A site made entirely of loops, with aromatic rings and a proline lying among acidic side chains and backbone polar groups, asks a binder to cover nonpolar surface while still giving the polar atoms partners. The site belongs to peptide methionine sulfoxide reductase B9. All structures and binding effects described here come from computation, and none has been measured in a laboratory.

Target sequence: MPTSATAVAPSTGSVQKKDQDWRAILSPEQFRVLREKGTENRGKGEYTKLFDDGIYSCAGCATPLYKSTTKFDSGCGWPSFFDAIPGAIKQTPEAGGRRMEITCAACDGHLGHVVKGEGFPTATDERHCVNSVSLKFSEISSQ

Starting binder: QPAFHITDEERRRLPRWLRRMPAAEIDRLFDRLARRRHPGASPEERAALARRYMAKLMRYFPARNMRAFFRQLREALA

A model of the two together, with the target as the first chain:
Amino acid sequence: MPTSATAVAPSTGSVQKKDQDWRAILSPEQFRVLREKGTENRGKGEYTKLFDDGIYSCAGCATPLYKSTTKFDSGCGWPSFFDAIPGAIKQTPEAGGRRMEITCAACDGHLGHVVKGEGFPTATDERHCVNSVSLKFSEISSQ
Amino acid sequence: QPAFHITDEERRRLPRWLRRMPAAEIDRLFDRLARRRHPGASPEERAALARRYMAKLMRYFPARNMRAFFRQLREALA
């Protein structure tokens, strides 16, 4: 059984906390987005225009979610990724739509949404639009 | 409509290390992607799709990420 969270995502639901415990470690805005499914304002997020080399992890549970190498500038006003670290996220259909909610697989923290079928030249043809406040970026030094 | 072919101008805009990739390989990857997504498409439709793929790549993807893009695409289409 793997014990590392870096290359292999943890099992779905492996991080469980009561709302009181989440409030003790999350800022009010992080809680609103990760636990209450809020959305940060368009264009305002810390990582919208960040393209440095590194890893984006869940701000709640630290699970690695996205590599910088899959980030692109979709013009949507939020950080956009064309692929997630395998097993790191869970996709859940939204009523009536081509849009899927994406959550951290480990803690169910709300990340944002994925849109499919827009004609991107990637294997998935997916645009994962993720709230910056749901993420913590860790820079990989170029050495 | 002619088959898709990456132009010399498009190749010059790619990162230097990626320019070593044969033009024919880029053409082949986009044709294969078009076939996988649209198996009933005519050759003319596949060429049009491939041109749109190149346009989106150049518009939306930072040059620093194109190596990861082609690696992922090559693996997915292998």

The binder meets the target through helices 3, 4 and 5 and the loop joining the last two. Each variant carries mutations in the binder and is compared with the parent sequence, the best design up to that point.

The variant Y53L, Y60W, L73Y is predicted to bind far worse and cannot be placed reliably on the target. In the parent, Tyr53 rests against target Pro121, Tyr60 lies along target Ser74 and Phe120, and Leu73 only grazes the target. Lost aromatic contact or crowding by the larger rings could be responsible.

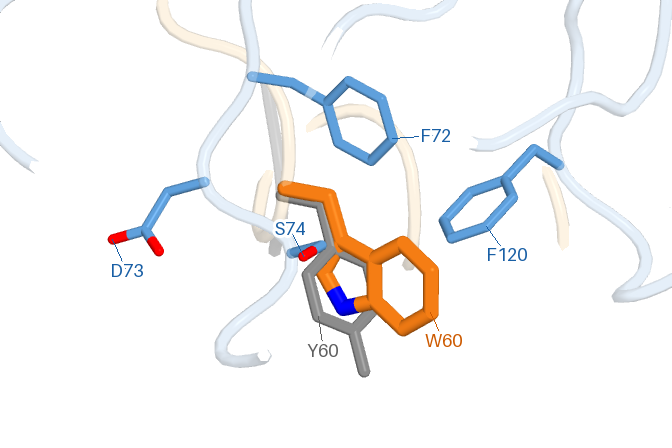
Y60W, laid onto the parent's pose near target Phe72, Asp73, Ser74 and Phe120, with the old side chain gray, the new one orange and target residues blue. Dashes in these pictures mark polar contacts in a single prediction; some don't hold up in repeat predictions, and the text doesn't count them.

With L57G, A68G and L73A, predicted affinity decreases sharply, leaving no dependable model of the complex. Ala68 touches target Thr69, while both leucines skim target Pro121. All three side chains shrink, and the flexible glycines may also loosen helices 4 and 5.

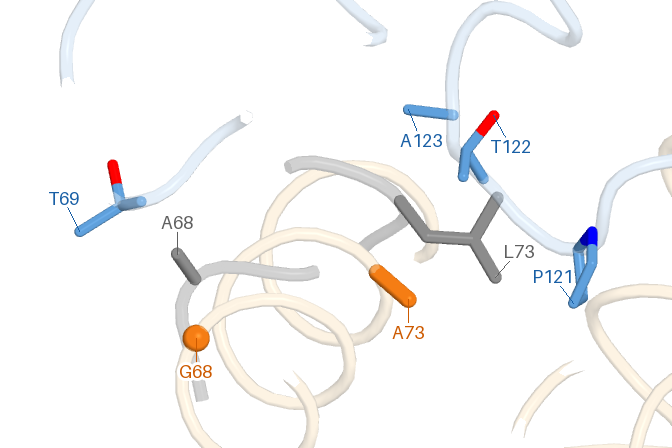
L73A and A68G, with target Thr69, Pro121, Thr122 and Ala123.

N65G is inferior by the score. Asn65, in helix 5, hydrogen-bonds to the backbone of target Ser68 and Lys71 and leans on target Thr69. Glycine keeps only a faint touch on that threonine, which suggests that the amide matters as a partner for the loop's backbone.

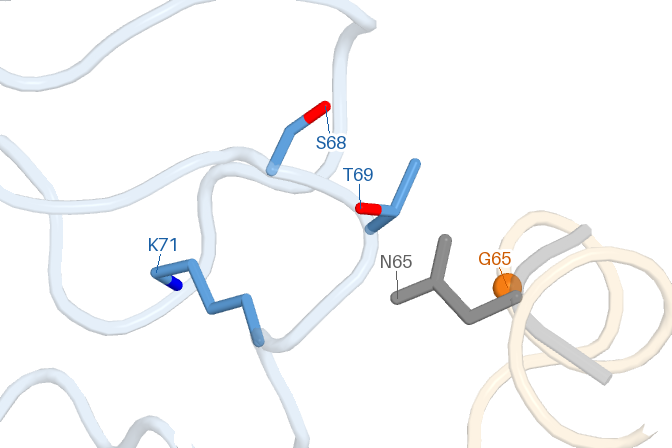
N65G, with target Ser68, Thr69 and Lys71.

F69L is expected to be a much weaker binder, with no settled position on the target. The parent's Phe69, in helix 5, covers target Pro121 and Thr122. Leucine is also hydrophobic, so shape may be the difficulty, though no contacts are available to confirm this.

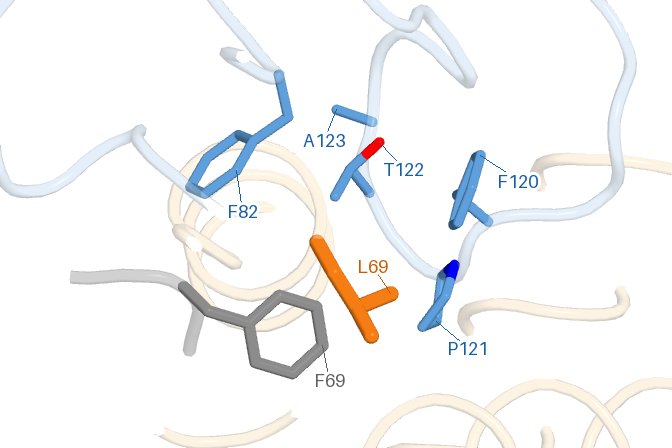
F69L, laid onto the parent's pose beside target Phe82 and Phe120 through Ala123.

The modelled interaction gets far weaker with L33F and R37K in helix 3, and the binding mode becomes uncertain. Leu33 sits against target Pro121. Arg37 hydrogen-bonds to the backbone of target Phe120 and Thr122 and forms a salt bridge with target Asp125. Lysine keeps the charge but lacks the broad guanidinium group that can serve several acceptors at once; the bulk of phenylalanine could equally be at fault.

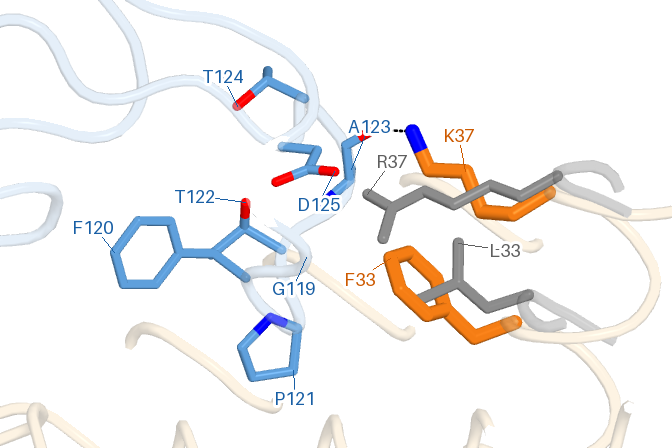
R37K and L33F, with target Gly119 through Asp125.

L57W with Y60V, both in helix 4, is predicted to bind much worse. Trp57 makes fuller contact with target Pro121 than leucine does. Val60 keeps the backbone hydrogen bond to target Asp73 and reaches target Phe72, but gives up tyrosine's contacts with target Ser74 and Phe120. The binder's Lys56, Pro62 and Asn65 also lose contacts, suggesting a wider disturbance.

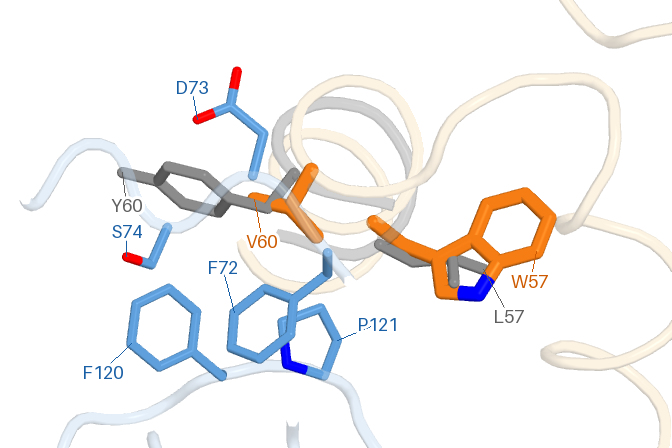
Y60V and L57W, with target Phe72, Asp73, Ser74, Phe120 and Pro121.

P62L is far inferior by the score and yields no trustworthy complex. Pro62, in the loop between helices 4 and 5, nestles against target Phe51 and Phe72. Its ring probably both fits these aromatics and holds the turn in a way leucine cannot.

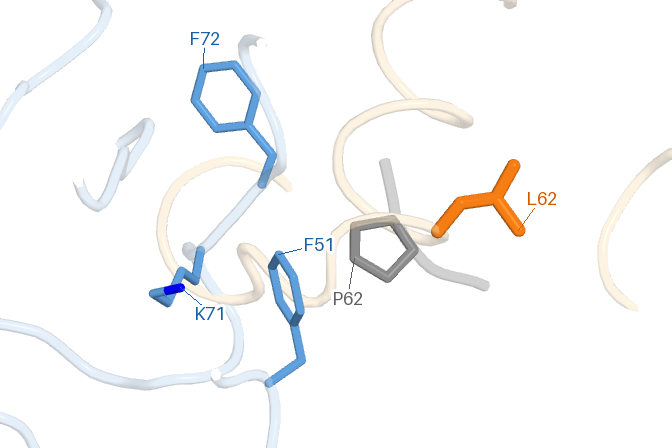
P62L, laid onto the parent's pose near target Phe51, Lys71 and Phe72.

For K56F, L57I and Q72W, predicted affinity decreases steeply, and the binder's placement is unresolved. The parent's Lys56 stretches along target Gly119, Phe120 and Pro121, and Gln72 meets target Phe82. Rigid rings may fit poorly where these flexible polar chains lie, although the isoleucine could contribute too.

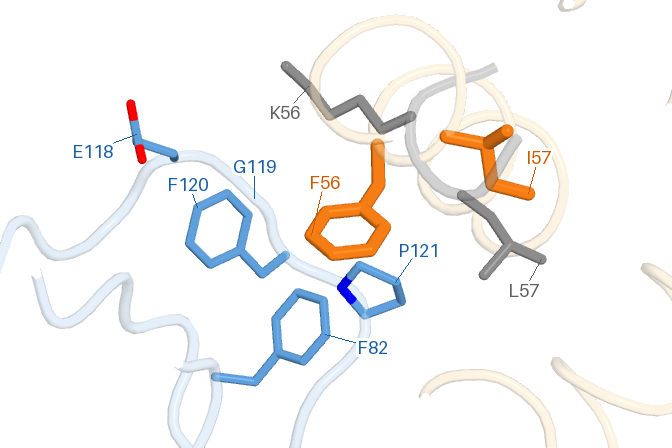
K56F and L57I, with target Phe82 and Glu118 through Pro121.

The variant E25D, R64K, M66F is predicted to bind better. Like arginine, Lys64 in helix 5 touches target Phe51 and hydrogen-bonds to its backbone, and it adds a salt bridge with target Asp53. Positions 25 and 66 make no lasting target contact before or after. Elsewhere, binder Phe61 gains target Pro121 and binder Phe69 gains target Phe82, while Asn65 loses its bond to target Lys71. The salt bridge is a plausible cause, but is not tested alone. All three mutations enter the parent sequence.

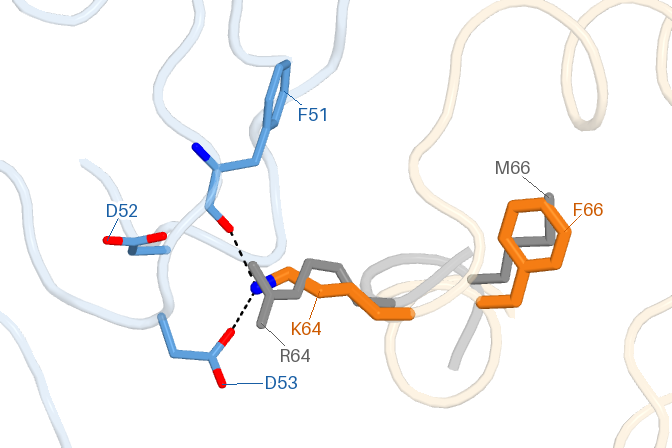
R64K and M66F, with target Phe51, Asp52 and Asp53.

L57W with Y60N is expected to be a weaker binder. Trp57 lies against target Pro121 and hydrogen-bonds to its backbone, and Asn60 adds a hydrogen bond to the backbone of target Asp73. However, the tyrosine's contacts with target Ser74 and Phe120 disappear, as does that of binder Pro62 with target Phe72. The new polar bonds apparently do not make up for the lost nonpolar contact.

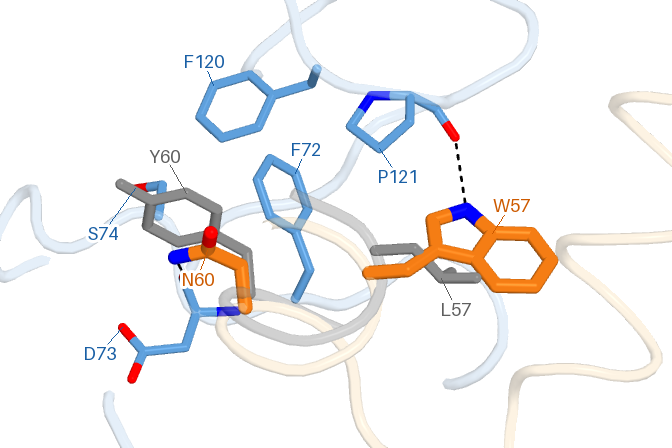
Y60N and L57W, with target Phe72, Asp73, Ser74, Phe120 and Pro121.

A50G leaves predicted affinity essentially unchanged. Neither residue at this helix 4 position engages the target, and the loss of a hydrogen bond from binder Lys56 to the backbone of target Glu118 has no evident cost. The parent keeps alanine.

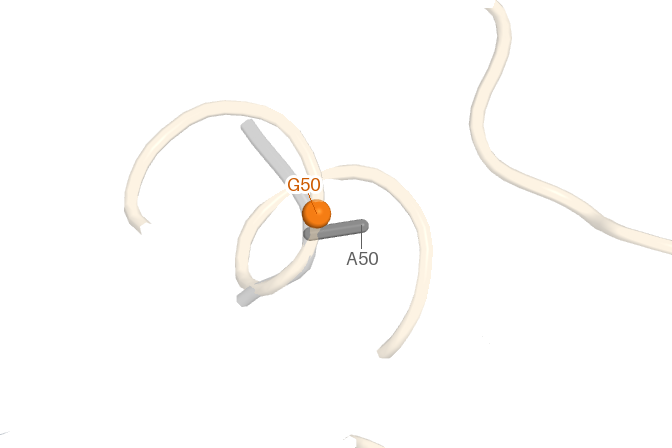
A50G, with no target residue close enough to be drawn.

K64D with A76F is predicted to bind far worse, and no reliable arrangement emerges. Aspartate puts a negative charge where lysine pairs with target Asp53, so repulsion is likely. Phenylalanine also adds bulk where Ala76 just brushes target Ala123.

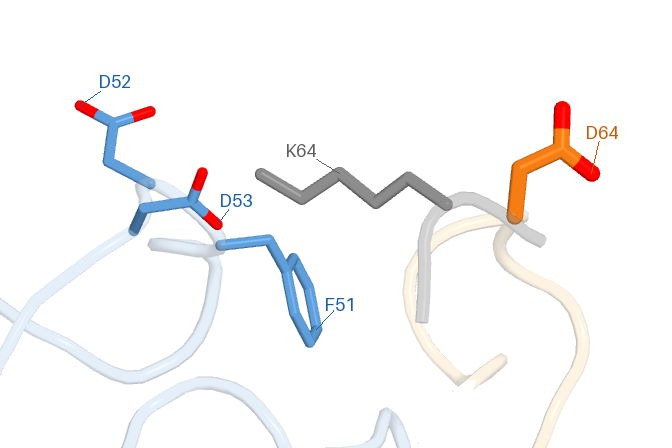
K64D, with target Phe51, Asp52 and Asp53.

With F61Y and F69K, the modelled interaction gets much weaker and the docking is left in doubt. The parent's Phe61 sits among target Phe72, Phe82, Phe120, Pro121 and Thr122, and binder Phe69 shares much of that patch. Burying a hydroxyl or a charge in such nonpolar surroundings is probably costly.

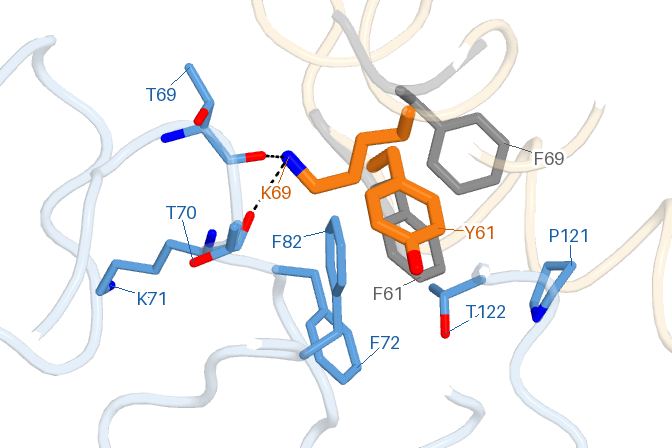
F61Y and F69K, with target Thr69 through Phe72, Phe82, Pro121 and Thr122.

N65G, now made in the updated parent, is far inferior by the score and has no credible bound position. It removes a hydrogen bond to the backbone of target Ser68 and a contact with target Thr69, again pointing to a need for the asparagine.

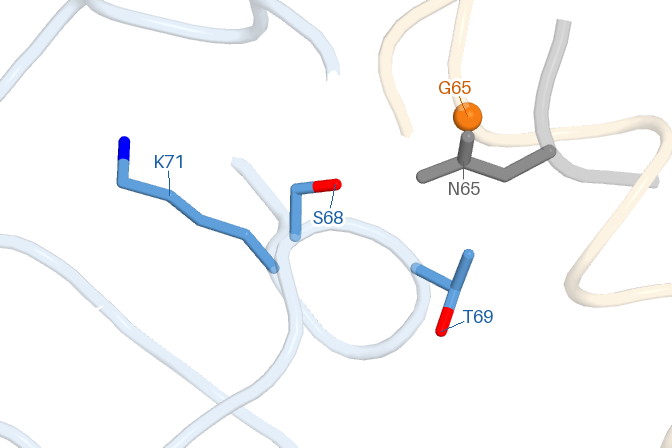
N65G, with target Ser68, Thr69 and Lys71.

Predicted affinity increases with A55D and F69V. Position 55, in helix 4, stays clear of the target. Val69 retains target Phe82 and Thr122 but releases target Pro121, as does binder Lys56, while binder Leu57 settles against that proline. Tyr60 gains side-chain contact with target Asp73, and Asn65 recovers its bond to target Lys71. Compact valine may let its neighbours fit more closely, but the contacts do not show why leucine fares so differently, and A55D may contribute. Both mutations are carried forward.

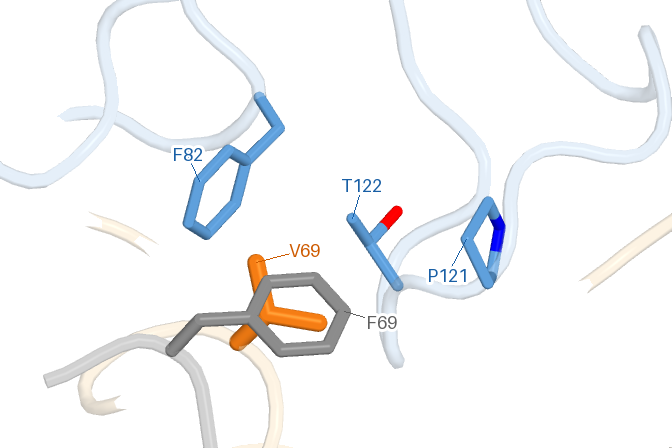
F69V, with target Phe82, Pro121 and Thr122.

R28A is superior by the score and joins the parent sequence. Neither arginine nor alanine at this helix 3 position holds a target contact. Binder Phe30 actually loses touch with target Pro121, and binder Gln72 with target Phe82 and Ala123, so the contacts do not explain the gain.

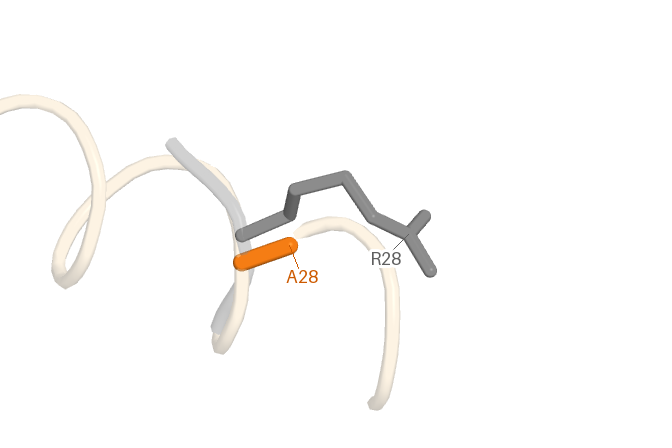
R28A, with no target residue near enough to be drawn.

K64R with A68G is predicted to bind worse. Arg64 keeps the salt bridge to target Asp53 and the backbone hydrogen bond to target Phe51, but no longer lies against that residue. Gly68 loses alanine's contact with target Thr69 and may soften helix 5. Either loss could outweigh the contact that binder Phe30 regains with target Pro121.

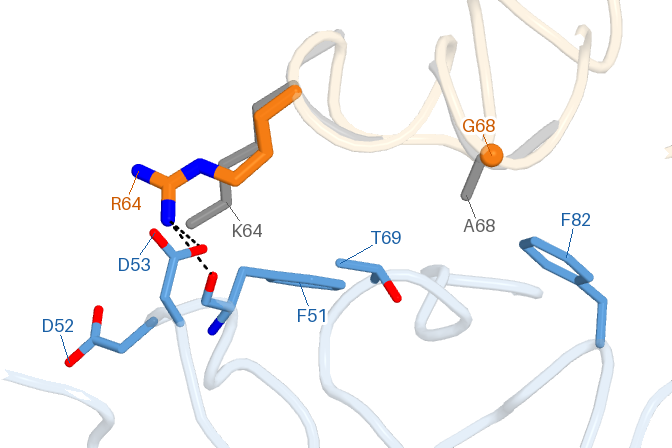
K64R and A68G, with target Phe51, Asp52, Asp53, Thr69 and Phe82.

The best design overall carries E25D, R28A, A55D, R64K, M66F and F69V. It is expected to be a much stronger binder than the starting sequence, and its interface is modelled with confidence.

Final binder: QPAFHITDEERRRLPRWLRRMPAADIDALFDRLARRRHPGASPEERAALARRYMDKLMRYFPAKNFRAVFRQLREALA

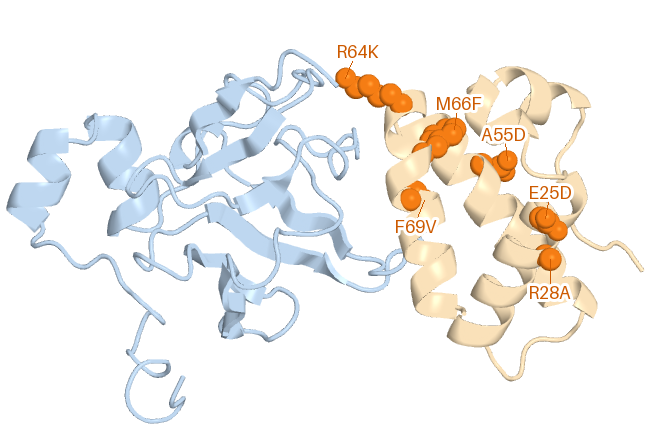
The whole final complex, with the target pale blue, the binder pale orange and side chains that differ from the start as orange spheres.

The predictions favor a closely fitted nonpolar centre. Binder Phe61 and a compact Val69 cover target Phe82 and Thr122, Pro62 meets target Phe51 and Phe72, and Tyr60 lies along target Ser74 and Phe120. Leu33, Tyr53, Leu57 and Leu73 of the binder surround target Pro121. Around this centre, they favor Asn65 bonding to the target's backbone, and positive side chains facing its aspartates: Arg37 at target Asp125 and Lys64 at target Asp53.

The clearest things to avoid, because each is tested alone, are glycine at binder position 65 and leucine at 62 or 69. Combined mutations also argue, less directly, against an acid at 64, added polarity at 61 or 69, replacing Tyr60 or Arg37, glycine at 68, and large rings in place of the smaller side chains along the interface.